# Reshaping a nanobody interface on a VOC family protein

A phenylalanine sits between a proline and a histidine in a loop of the target, a VOC family protein from Chloroflexota, and several side chains of the starting nanobody gather around its ring. The structures and binding outcomes that follow all come from computational prediction, not from measurement.

Target sequence: MREDGMQVKGLTWLGLRTTQFEEMVKFFRDVMGMQPIRDDPEIAGFQLTNGTQLELYRPEEPFHAFFTTGPVVAFWVDDVDAARATMEAAGIEFIGPIQRAGKTRWNHFRAPDGTVFEILSRADEES

Starting nanobody: QVQLVESGGGLVQAEGSLRLSCLVSGDVGYGYYLGWYRQAPGKQREFVARIYPYGFTYYADSVRGRFTISKDNSKKTLYLQMGSLQPEDTAVYYCRLESFDSYWGQGTQVTVSS

Computed backbone of the complex, before any changes:
């Protein structure tokens, strides 16, 4: 087990900003058969059977305007704070401050070729 | 743990105004979305408005220009100021906090009479 919070345990989320929002919603719902969990004017969401979530954003959705390099994948790590420190020491650029809600923490970053990705961690729920 | 408690619903006449509040408690930070949804009898729950980190907002077309979403970080409270209310705005209104996980309040009833 890595002690720097950097054990990558899987892929947990995928976000895609698209100019063809309605067509892509129909594709994931009707062709891919994914279960809808959010159907808002500017955000659509789907739940995969393994617990992974997929989200689609309309260009007018204001928070994810930096999703310009294709699908953004979230890597599930043990500790986002520690992982960010390690990655920054390795020269990785993070986008904005660490976000959190409840026990979930996440942060977007640019890989060395500029591709946007995300790291995400969840603290254990039960104490 | 995250909890959301709505208040401010009630009976109001058409063209009237009402302000809903949602008290957000627990260790939530502010890097998440807060929003309002509503559900009229016999209909599916629908999006009303969302406020994003850093204050960006988005509104359903049916309420744009009449409703205003806002928050007060010091009071950990989300607001929905509803103006020019019409009978079709009658619904149970729900506060939602969303990050990777989704949290909902219990709902507050808004009834707009003609």
């Amino acid at each position: 087990m890595r002690e720097d919070g950097m054990q990558v345990k899987g892929l947990t989320w995928l976000g895609l900003r698209t100019t063809q929002f309605e067509e892509m919603v129909k594709f994931f719902r009707d062709v891919m058969g994914m279960q809808p969990i959010r159907d808002d004017p500017e955000i659509a969401g789907f739940q995969l059977t393994n617990g992974t979530q997929l989200e689609l954003y309309r260009p007018e959705e204001p928070f994810h305007a930096f999703f310009t390099t294709g699908p953004v994948v979230a890597f599930w790590v043990d500790d986002v704070d520690a992982a960010r420190a390690t990655m920054e020491a390795a020269g990785i650029e993070f986008i904005g401050p660490i976000q959190r809600a409840g026990k979930t923490r996440w942060n977007h970053f640019r890989a060395p070729d500029g591709t946007v990705f995300e790291i995400l961690s969840r603290a254990d729920e039960e104490s | 743990q995250v909890q959301l408690v709505e208040s401010g619903g009630g009976l109001v006449q058409a063209e009237g105004s009402l302000r809903l509040s949602c008290l957000v408690s627990g260790d939530v930070g502010y890097g998440y979305y807060l929003g309002w949804y509503r559900q009229a009898p016999g209909k599916q729950r629908e999006f009303v408005a969302r406020i994003y980190p850093y204050g960006f907002t988005y509104y359903a077309d049916s309420v744009r220009g009449r409703f205003t979403i806002s928050k007060d970080n010091s009071k950990k409270t989300l607001y929905l100021q509803m103006g020019s209310l019409q009978p079709e705005d009658t619904a149970v209104y729900y506060c939602r906090l969303e990050s990777f996980d989704s949290y909902w309040g219990q709902g507050t009833q808004v009834t707009v009479s003609s």

Residues are numbered sequentially along each chain, not by an antibody scheme. The phenylalanine is the target's F63. Nearby, the nanobody's framework and CDR2 meet the target's acidic D40–E42 loop, while CDR3 reaches the strands carrying W13 and W106, and CDR1 lies beside the target's R100. Every mutation is in the nanobody, and each variant is compared with the working design, the best one so far.

## Y58S

Y58 in CDR2 packs against the target's P41 and E42. Replacing it with serine is expected to reduce affinity, and the mutation is dropped.

The variant cannot be placed on the target with confidence, so its contacts are unknown. Serine is probably too short to cover the surface that tyrosine reaches.

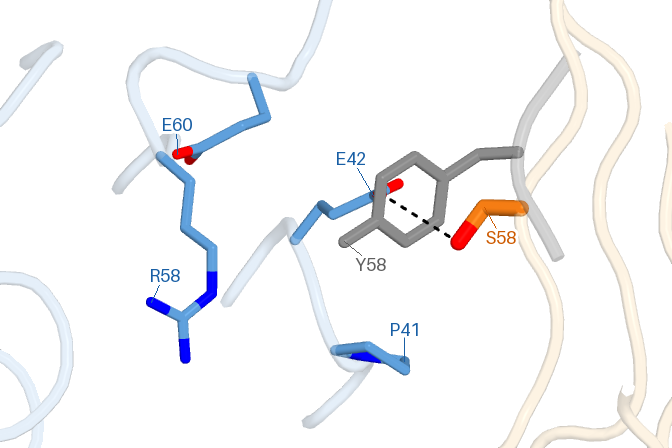
Y58S near the target's P41 and E42, with the old side chain in gray, the new one in orange and target residues in blue. Throughout, dashed lines are the polar contacts of just the one model drawn; the text goes by what most predictions agree on, which may be fewer bonds.

## Y33M

In CDR1, Y33 rests on the target's F63 and H64 and hydrogen-bonds to H64. With methionine here, the modelled interface improves, and Y33M enters the working design.

M33 only grazes the target's E61, so its own contacts do not explain the gain. Elsewhere, the nanobody's L97 now packs on the target's A101, S99 hydrogen-bonds to T104, and Y103 bonds to the backbone of K103, although E98 stops packing on R38. Exchanging a rigid ring for a flexible chain may let CDR3 settle differently.

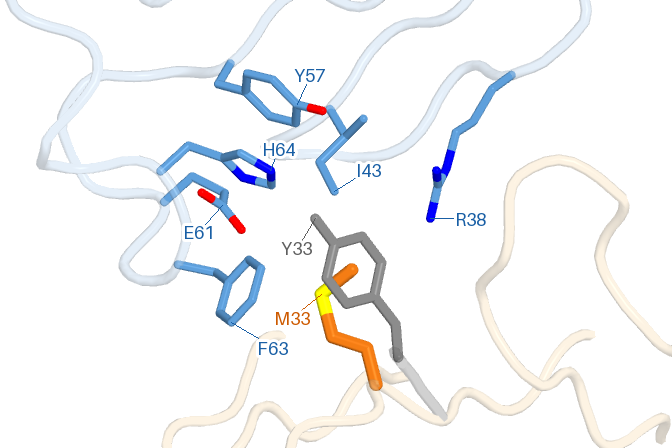
Y33M with the target's E61, F63 and H64.

## D27S

D27 in CDR1 forms salt bridges with the target's R100 and R105, plus a backbone hydrogen bond with G102. Serine leaves predicted affinity about the same, and D27 stays.

The salt bridges disappear, but the backbone bond survives. Charge pairs near solvent often repay little more than the cost of shedding water, which may be the case here.

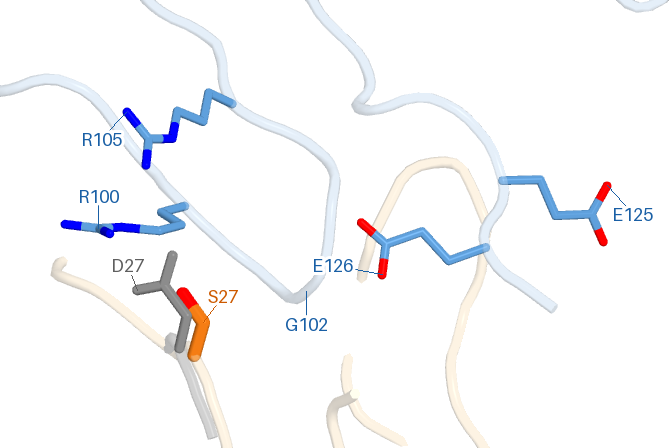
D27S beside the target's R100, G102 and R105.

## P53E

P53 in CDR2 lies against the target's F63. The modelled interface deteriorates sharply with glutamate, so the proline is retained.

No reliable binding arrangement emerges. Proline offers a nonpolar surface and restrains the backbone, and glutamate probably sacrifices both while bringing a charge up to an aromatic ring.

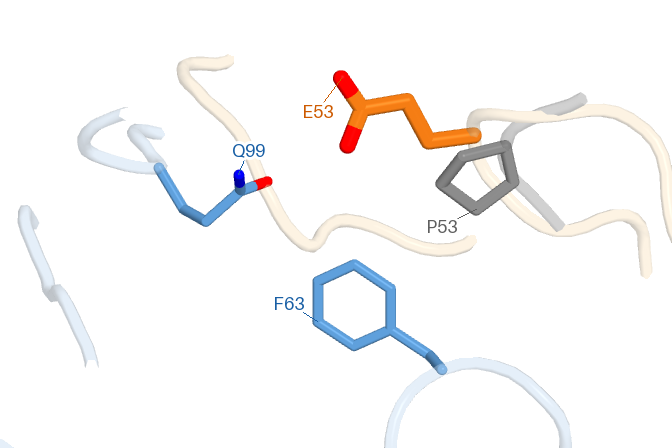
P53E laid onto the earlier design's pose, near the target's F63 and Q99.

## E98Y

E98 in CDR3 makes a salt bridge with the target's R38. Tyrosine is expected to have little effect on affinity and is not adopted.

Y98 packs on R38 instead. An aromatic ring can lie along an arginine side chain, so one favorable interaction may simply replace another.

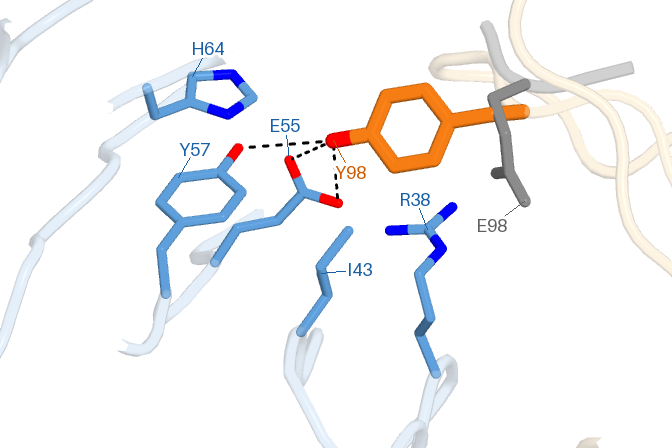
E98Y with the target's R38, I43 and E55.

## G29A

The backbone of G29 in CDR1 hydrogen-bonds to the backbone of the target's R100. With alanine, the modelled interface is essentially unchanged, and glycine remains.

A29 keeps the same bond. There seems to be room for a methyl group, but no benefit from it.

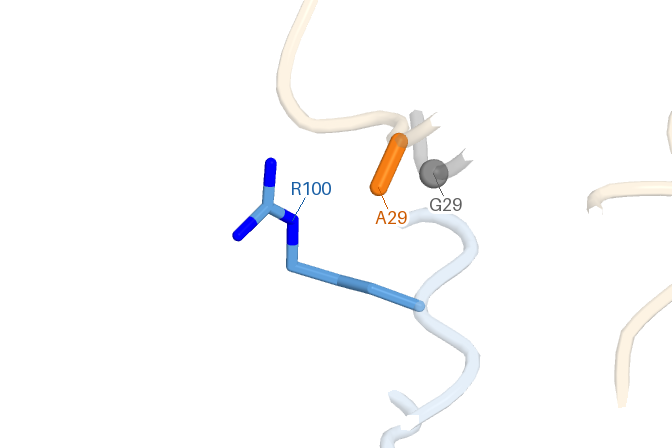
G29A next to the target's R100.

## Y103N

At the end of CDR3, Y103 packs on the target's G102 and hydrogen-bonds to the backbone of K103. Asparagine is expected to reduce affinity greatly, and the variant is set aside.

Its position on the target is too uncertain to read contacts from. Asparagine can form hydrogen bonds, but it probably lacks the reach and flat surface needed to meet this loop.

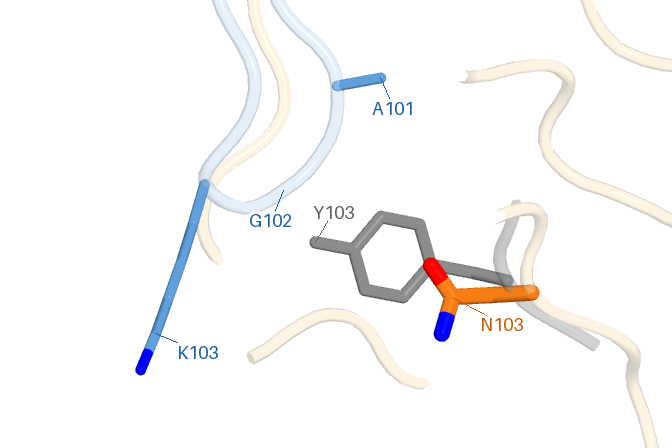
Y103N by the target's A101, G102 and K103.

## G31N/Y58K/F100H

This variant alters all three CDRs. G31 lightly touches the target's F63 and Q99, and Y58 now packs on E42 and hydrogen-bonds to the backbone of E60. F100 packs on the target's Q53, L120 and R122, with a backbone hydrogen bond to Q53. Together the mutations are expected to enhance affinity, and all three are carried forward.

H100 sits among the target's W13, W106, E118 and L120 and hydrogen-bonds to E118. Histidine plausibly suits this pocket because it combines a flat ring for the tryptophans with a polar nitrogen for the glutamate. K58 packs on the target's P41 and E42, offering length that serine lacks, while N31 makes only faint contacts. M33 also reaches the target's F63, and S99 packs on W106, though the bridge from D27 to R105 and the contacts that L97 and S99 gained with Y33M are lost. None of the three mutations is tested alone, so the credit belongs to the set.

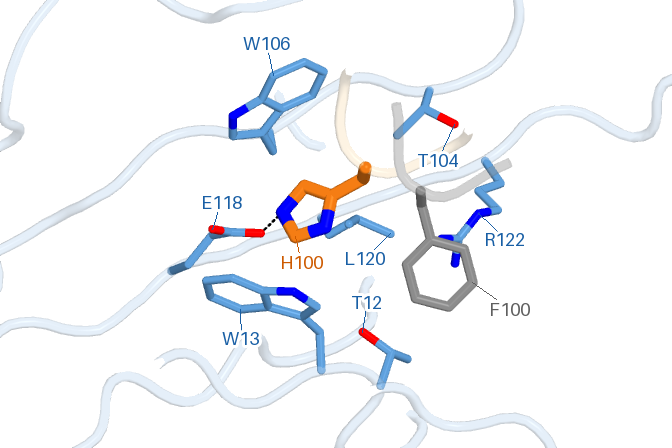
F100H, one mutation of G31N/Y58K/F100H, among the target's W13, W106, E118 and L120.

## Y52F

Y52 in CDR2 packs on the target's E61, P62 and F63 and hydrogen-bonds to E42 and E61. Phenylalanine removes only the hydroxyl, and the modelled interface deteriorates severely. Tyrosine is kept.

The prediction no longer settles on a trustworthy pose. The hydroxyl probably ties the two acidic loops together, and a bare ring would leave their glutamates facing a surface that cannot bond to them.

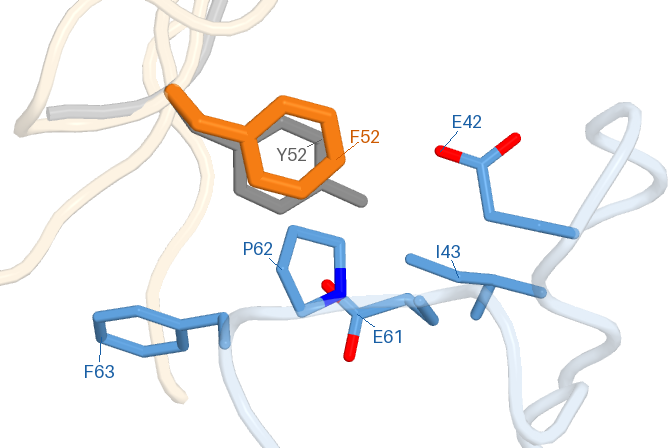
Y52F with the target's E42, E61, P62 and F63.

## Y30G

Y30 in CDR1 has no consistent contact with the target. Trimming it to glycine is expected to enhance affinity, and Y30G joins the working design.

G30 merely brushes the target's P97, I98 and Q99, but other residues gain. The backbone of N31 hydrogen-bonds to the target's Q99, D27 recovers its bridge to R105, and framework residue V2 packs on A101. Less bulk and a freer backbone probably let CDR1 lie closer along this stretch.

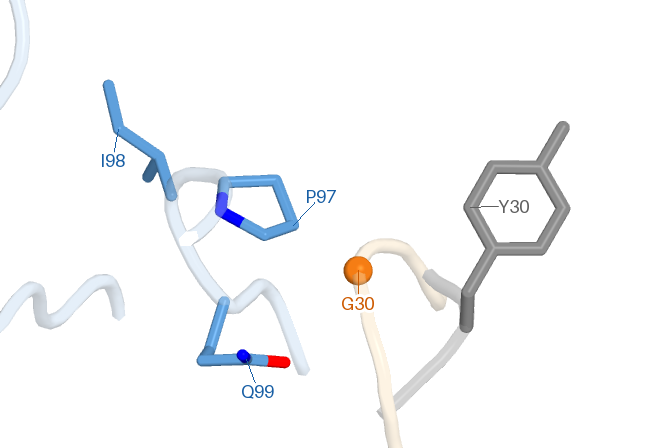
Y30G alongside the target's P97, I98 and Q99.

## P53S

P53 still packs on the target's F63, and this time the replacement is small and uncharged. A large drop in affinity is predicted for serine, so proline stays.

S53 scarcely reaches F63. Neighboring Y54 moves onto the target's P62 and F63, evidently without compensating, and V2 loses its contact with A101. Since glutamate and serine both fare badly, the likely requirement is proline's own shape and rigidity, beyond the absence of charge.

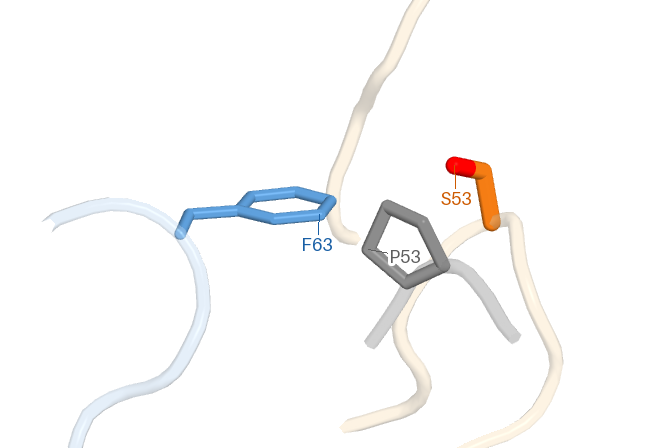
P53S facing the target's F63.

## G29V

G29 holds its backbone bond to the target's R100, now next to a second glycine. With valine, the modelled interface deteriorates, and the mutation is rejected.

V29 keeps that bond and adds packing on R100. However, V28 loses its backbone bond to the target's R100, D27 its bridge to R105, and framework residue Y37 its hydrogen bond to R38. Alanine was tolerated in an earlier background, so valine's branched bulk may be what displaces the loop. An added contact need not mean a better fit.

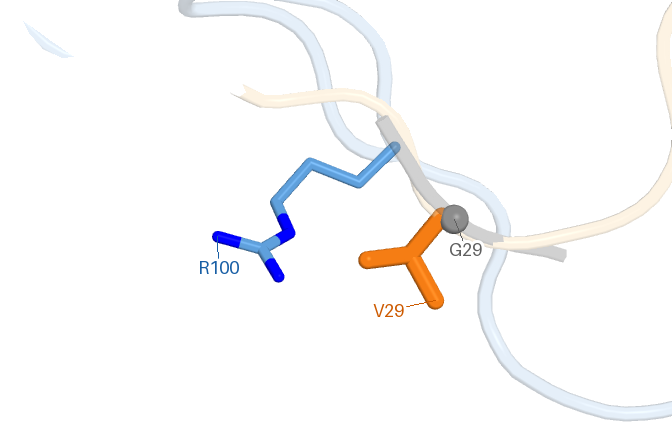
G29V against the target's R100.

## V28I

V28 in CDR1 hydrogen-bonds through its backbone to the target's R100. Isoleucine is expected to leave affinity roughly where it is, and valine is retained.

I28 touches R100 only lightly, without the backbone bond. That bond therefore seems dispensable by itself, and the extra carbon finds nothing substantial to pack on.

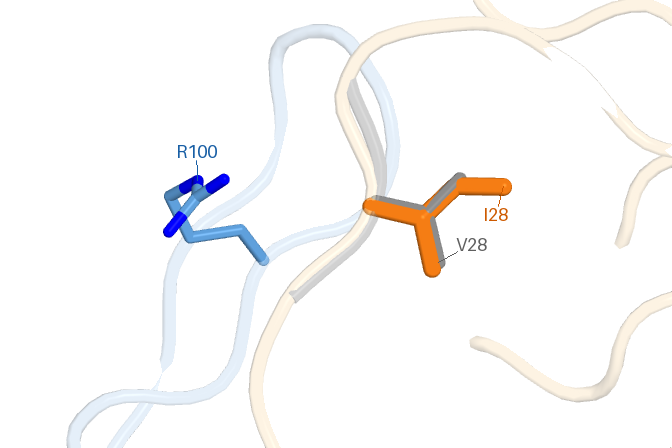
V28I near the target's R100.

## G29V/P53S/S99T

Here G29 starts out bonded to the target's R100, P53 packed on F63, and S99 of CDR3 packed on W106. The modelled interface deteriorates markedly when all three change, and none of the mutations is kept.

T99 contacts both A101 and W106 of the target, and V29 packs on R100, but S53 again largely loses F63. G29V and P53S are each unfavorable alone and could account for the result, leaving the effect of S99T unknown.

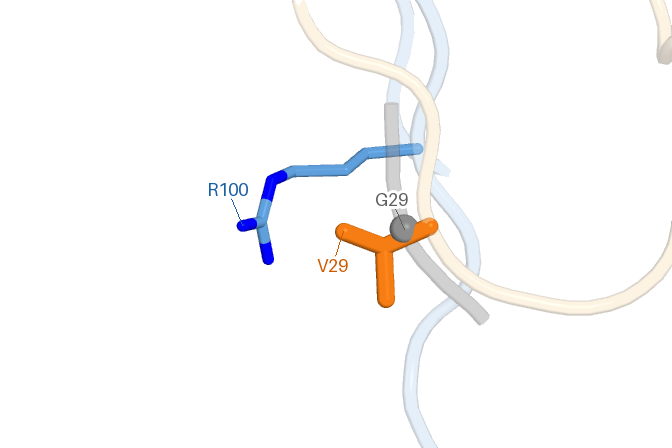
G29V, from G29V/P53S/S99T, with the target's R100.

## V28I/G29V/S102R

V28 and G29 both make backbone bonds to the target's R100, whereas S102 in CDR3 has no lasting target contact. This combination is expected to reduce affinity substantially and is discarded.

I28 and V29 behave much as they do singly. R102 hydrogen-bonds to the backbone of the target's I37 but brings a positive charge close to R38, and the nanobody's Y37 loses its bond to R38 and its packing on D40. Repulsion may explain why the decline exceeds that of G29V alone, although S102R is not isolated.

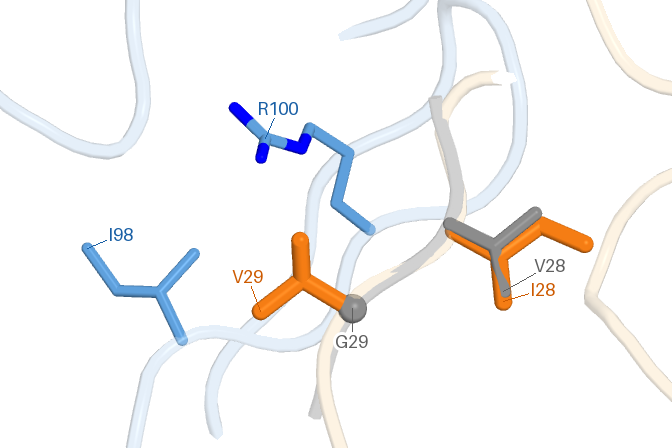
V28I and G29V, from V28I/G29V/S102R, beside the target's I98 and R100.

## V28I/G29V/P53S

The same CDR1 pair, bonded to the target's R100, is now mutated along with the proline that rests on F63. Again the modelled interface deteriorates steeply, and the working design stands.

I28 skims the target's R100 and A101, V29 packs on R100, and S53 has only marginal contact with F63. The outcome resembles that of P53S alone, suggesting that larger side chains in CDR1 cannot make up for the missing proline.

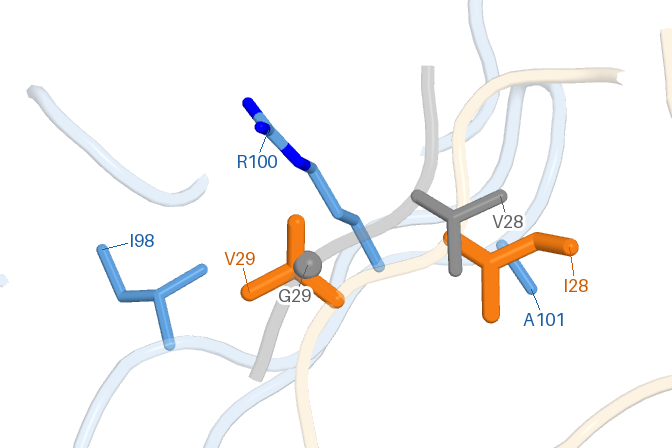
V28I and G29V, from V28I/G29V/P53S, with the target's I98, R100 and A101.

## E98K

E98 pairs with the target's R38, and lysine reverses its charge. The change is expected to reduce affinity, so glutamate remains.

K98 packs on the target's I43 and forms a salt bridge with E55, while Y37 shifts from R38 toward D39. Tyrosine gave up the original salt bridge without penalty in an earlier background, so that loss is unlikely to be the whole cause. More plausibly, lysine adds unwelcome positive charge where the nanobody's R50 and R96 already lie near the target's R38.

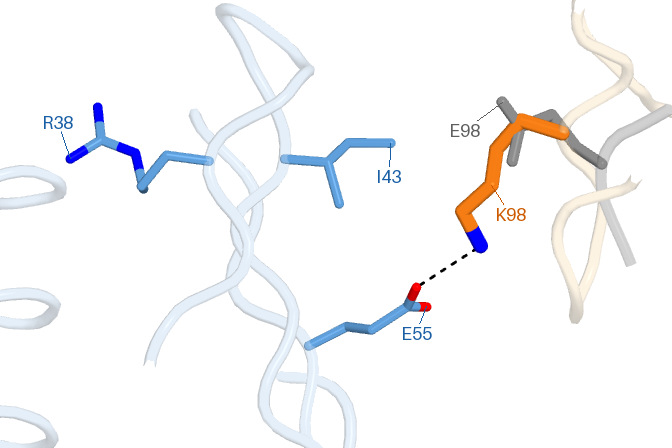
E98K among the target's R38, I43 and E55.

## The resulting design

The best design carries Y30G/G31N/Y33M/Y58K/F100H. Its interface is modelled with confidence and is expected to give much higher affinity than that of the starting nanobody.

Final sequence: QVQLVESGGGLVQAEGSLRLSCLVSGDVGGNYMLGWYRQAPGKQREFVARIYPYGFTKYADSVRGRFTISKDNSKKTLYLQMGSLQPEDTAVYYCRLESHDSYWGQGTQVTVSS

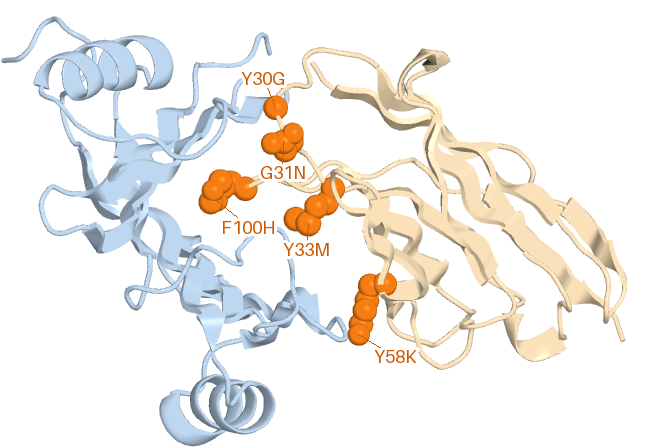
The final complex, with the target in pale blue, the nanobody in pale orange and side chains that differ from the start as orange spheres.

## What this target wants from a binder

The predictions favor a precise fit of CDR2 around the target's F63, with proline at binder position 53 and a tyrosine at 52 whose hydroxyl reaches the target's E42 and E61. Binder position 58 seems to need a long side chain over the target's P41 and E42. The nanobody's Y37, F47 and R50 also engage this acidic loop, though they are never varied.

In CDR3, the models favor keeping tyrosine at 103 against the target's A101–K103 loop. Histidine at 100 matches the target's W13, W106 and E118, with the caveat that it is tested only alongside N31 and K58. Position 98 accepts an acidic or aromatic partner for the target's R38.

In CDR1, the predictions favor less bulk and more flexibility: glycine at 30, glycine or alanine at 29, and methionine over tyrosine at 33. The loop follows the target's Q99–G102 largely through backbone bonds, and the salt bridges of the nanobody's D27 appear optional.

The predictions argue against replacing the nanobody's P53, removing the hydroxyl of Y52, putting short polar residues at 58 or 103, placing valine at 29, or adding positive charge near the target's R38.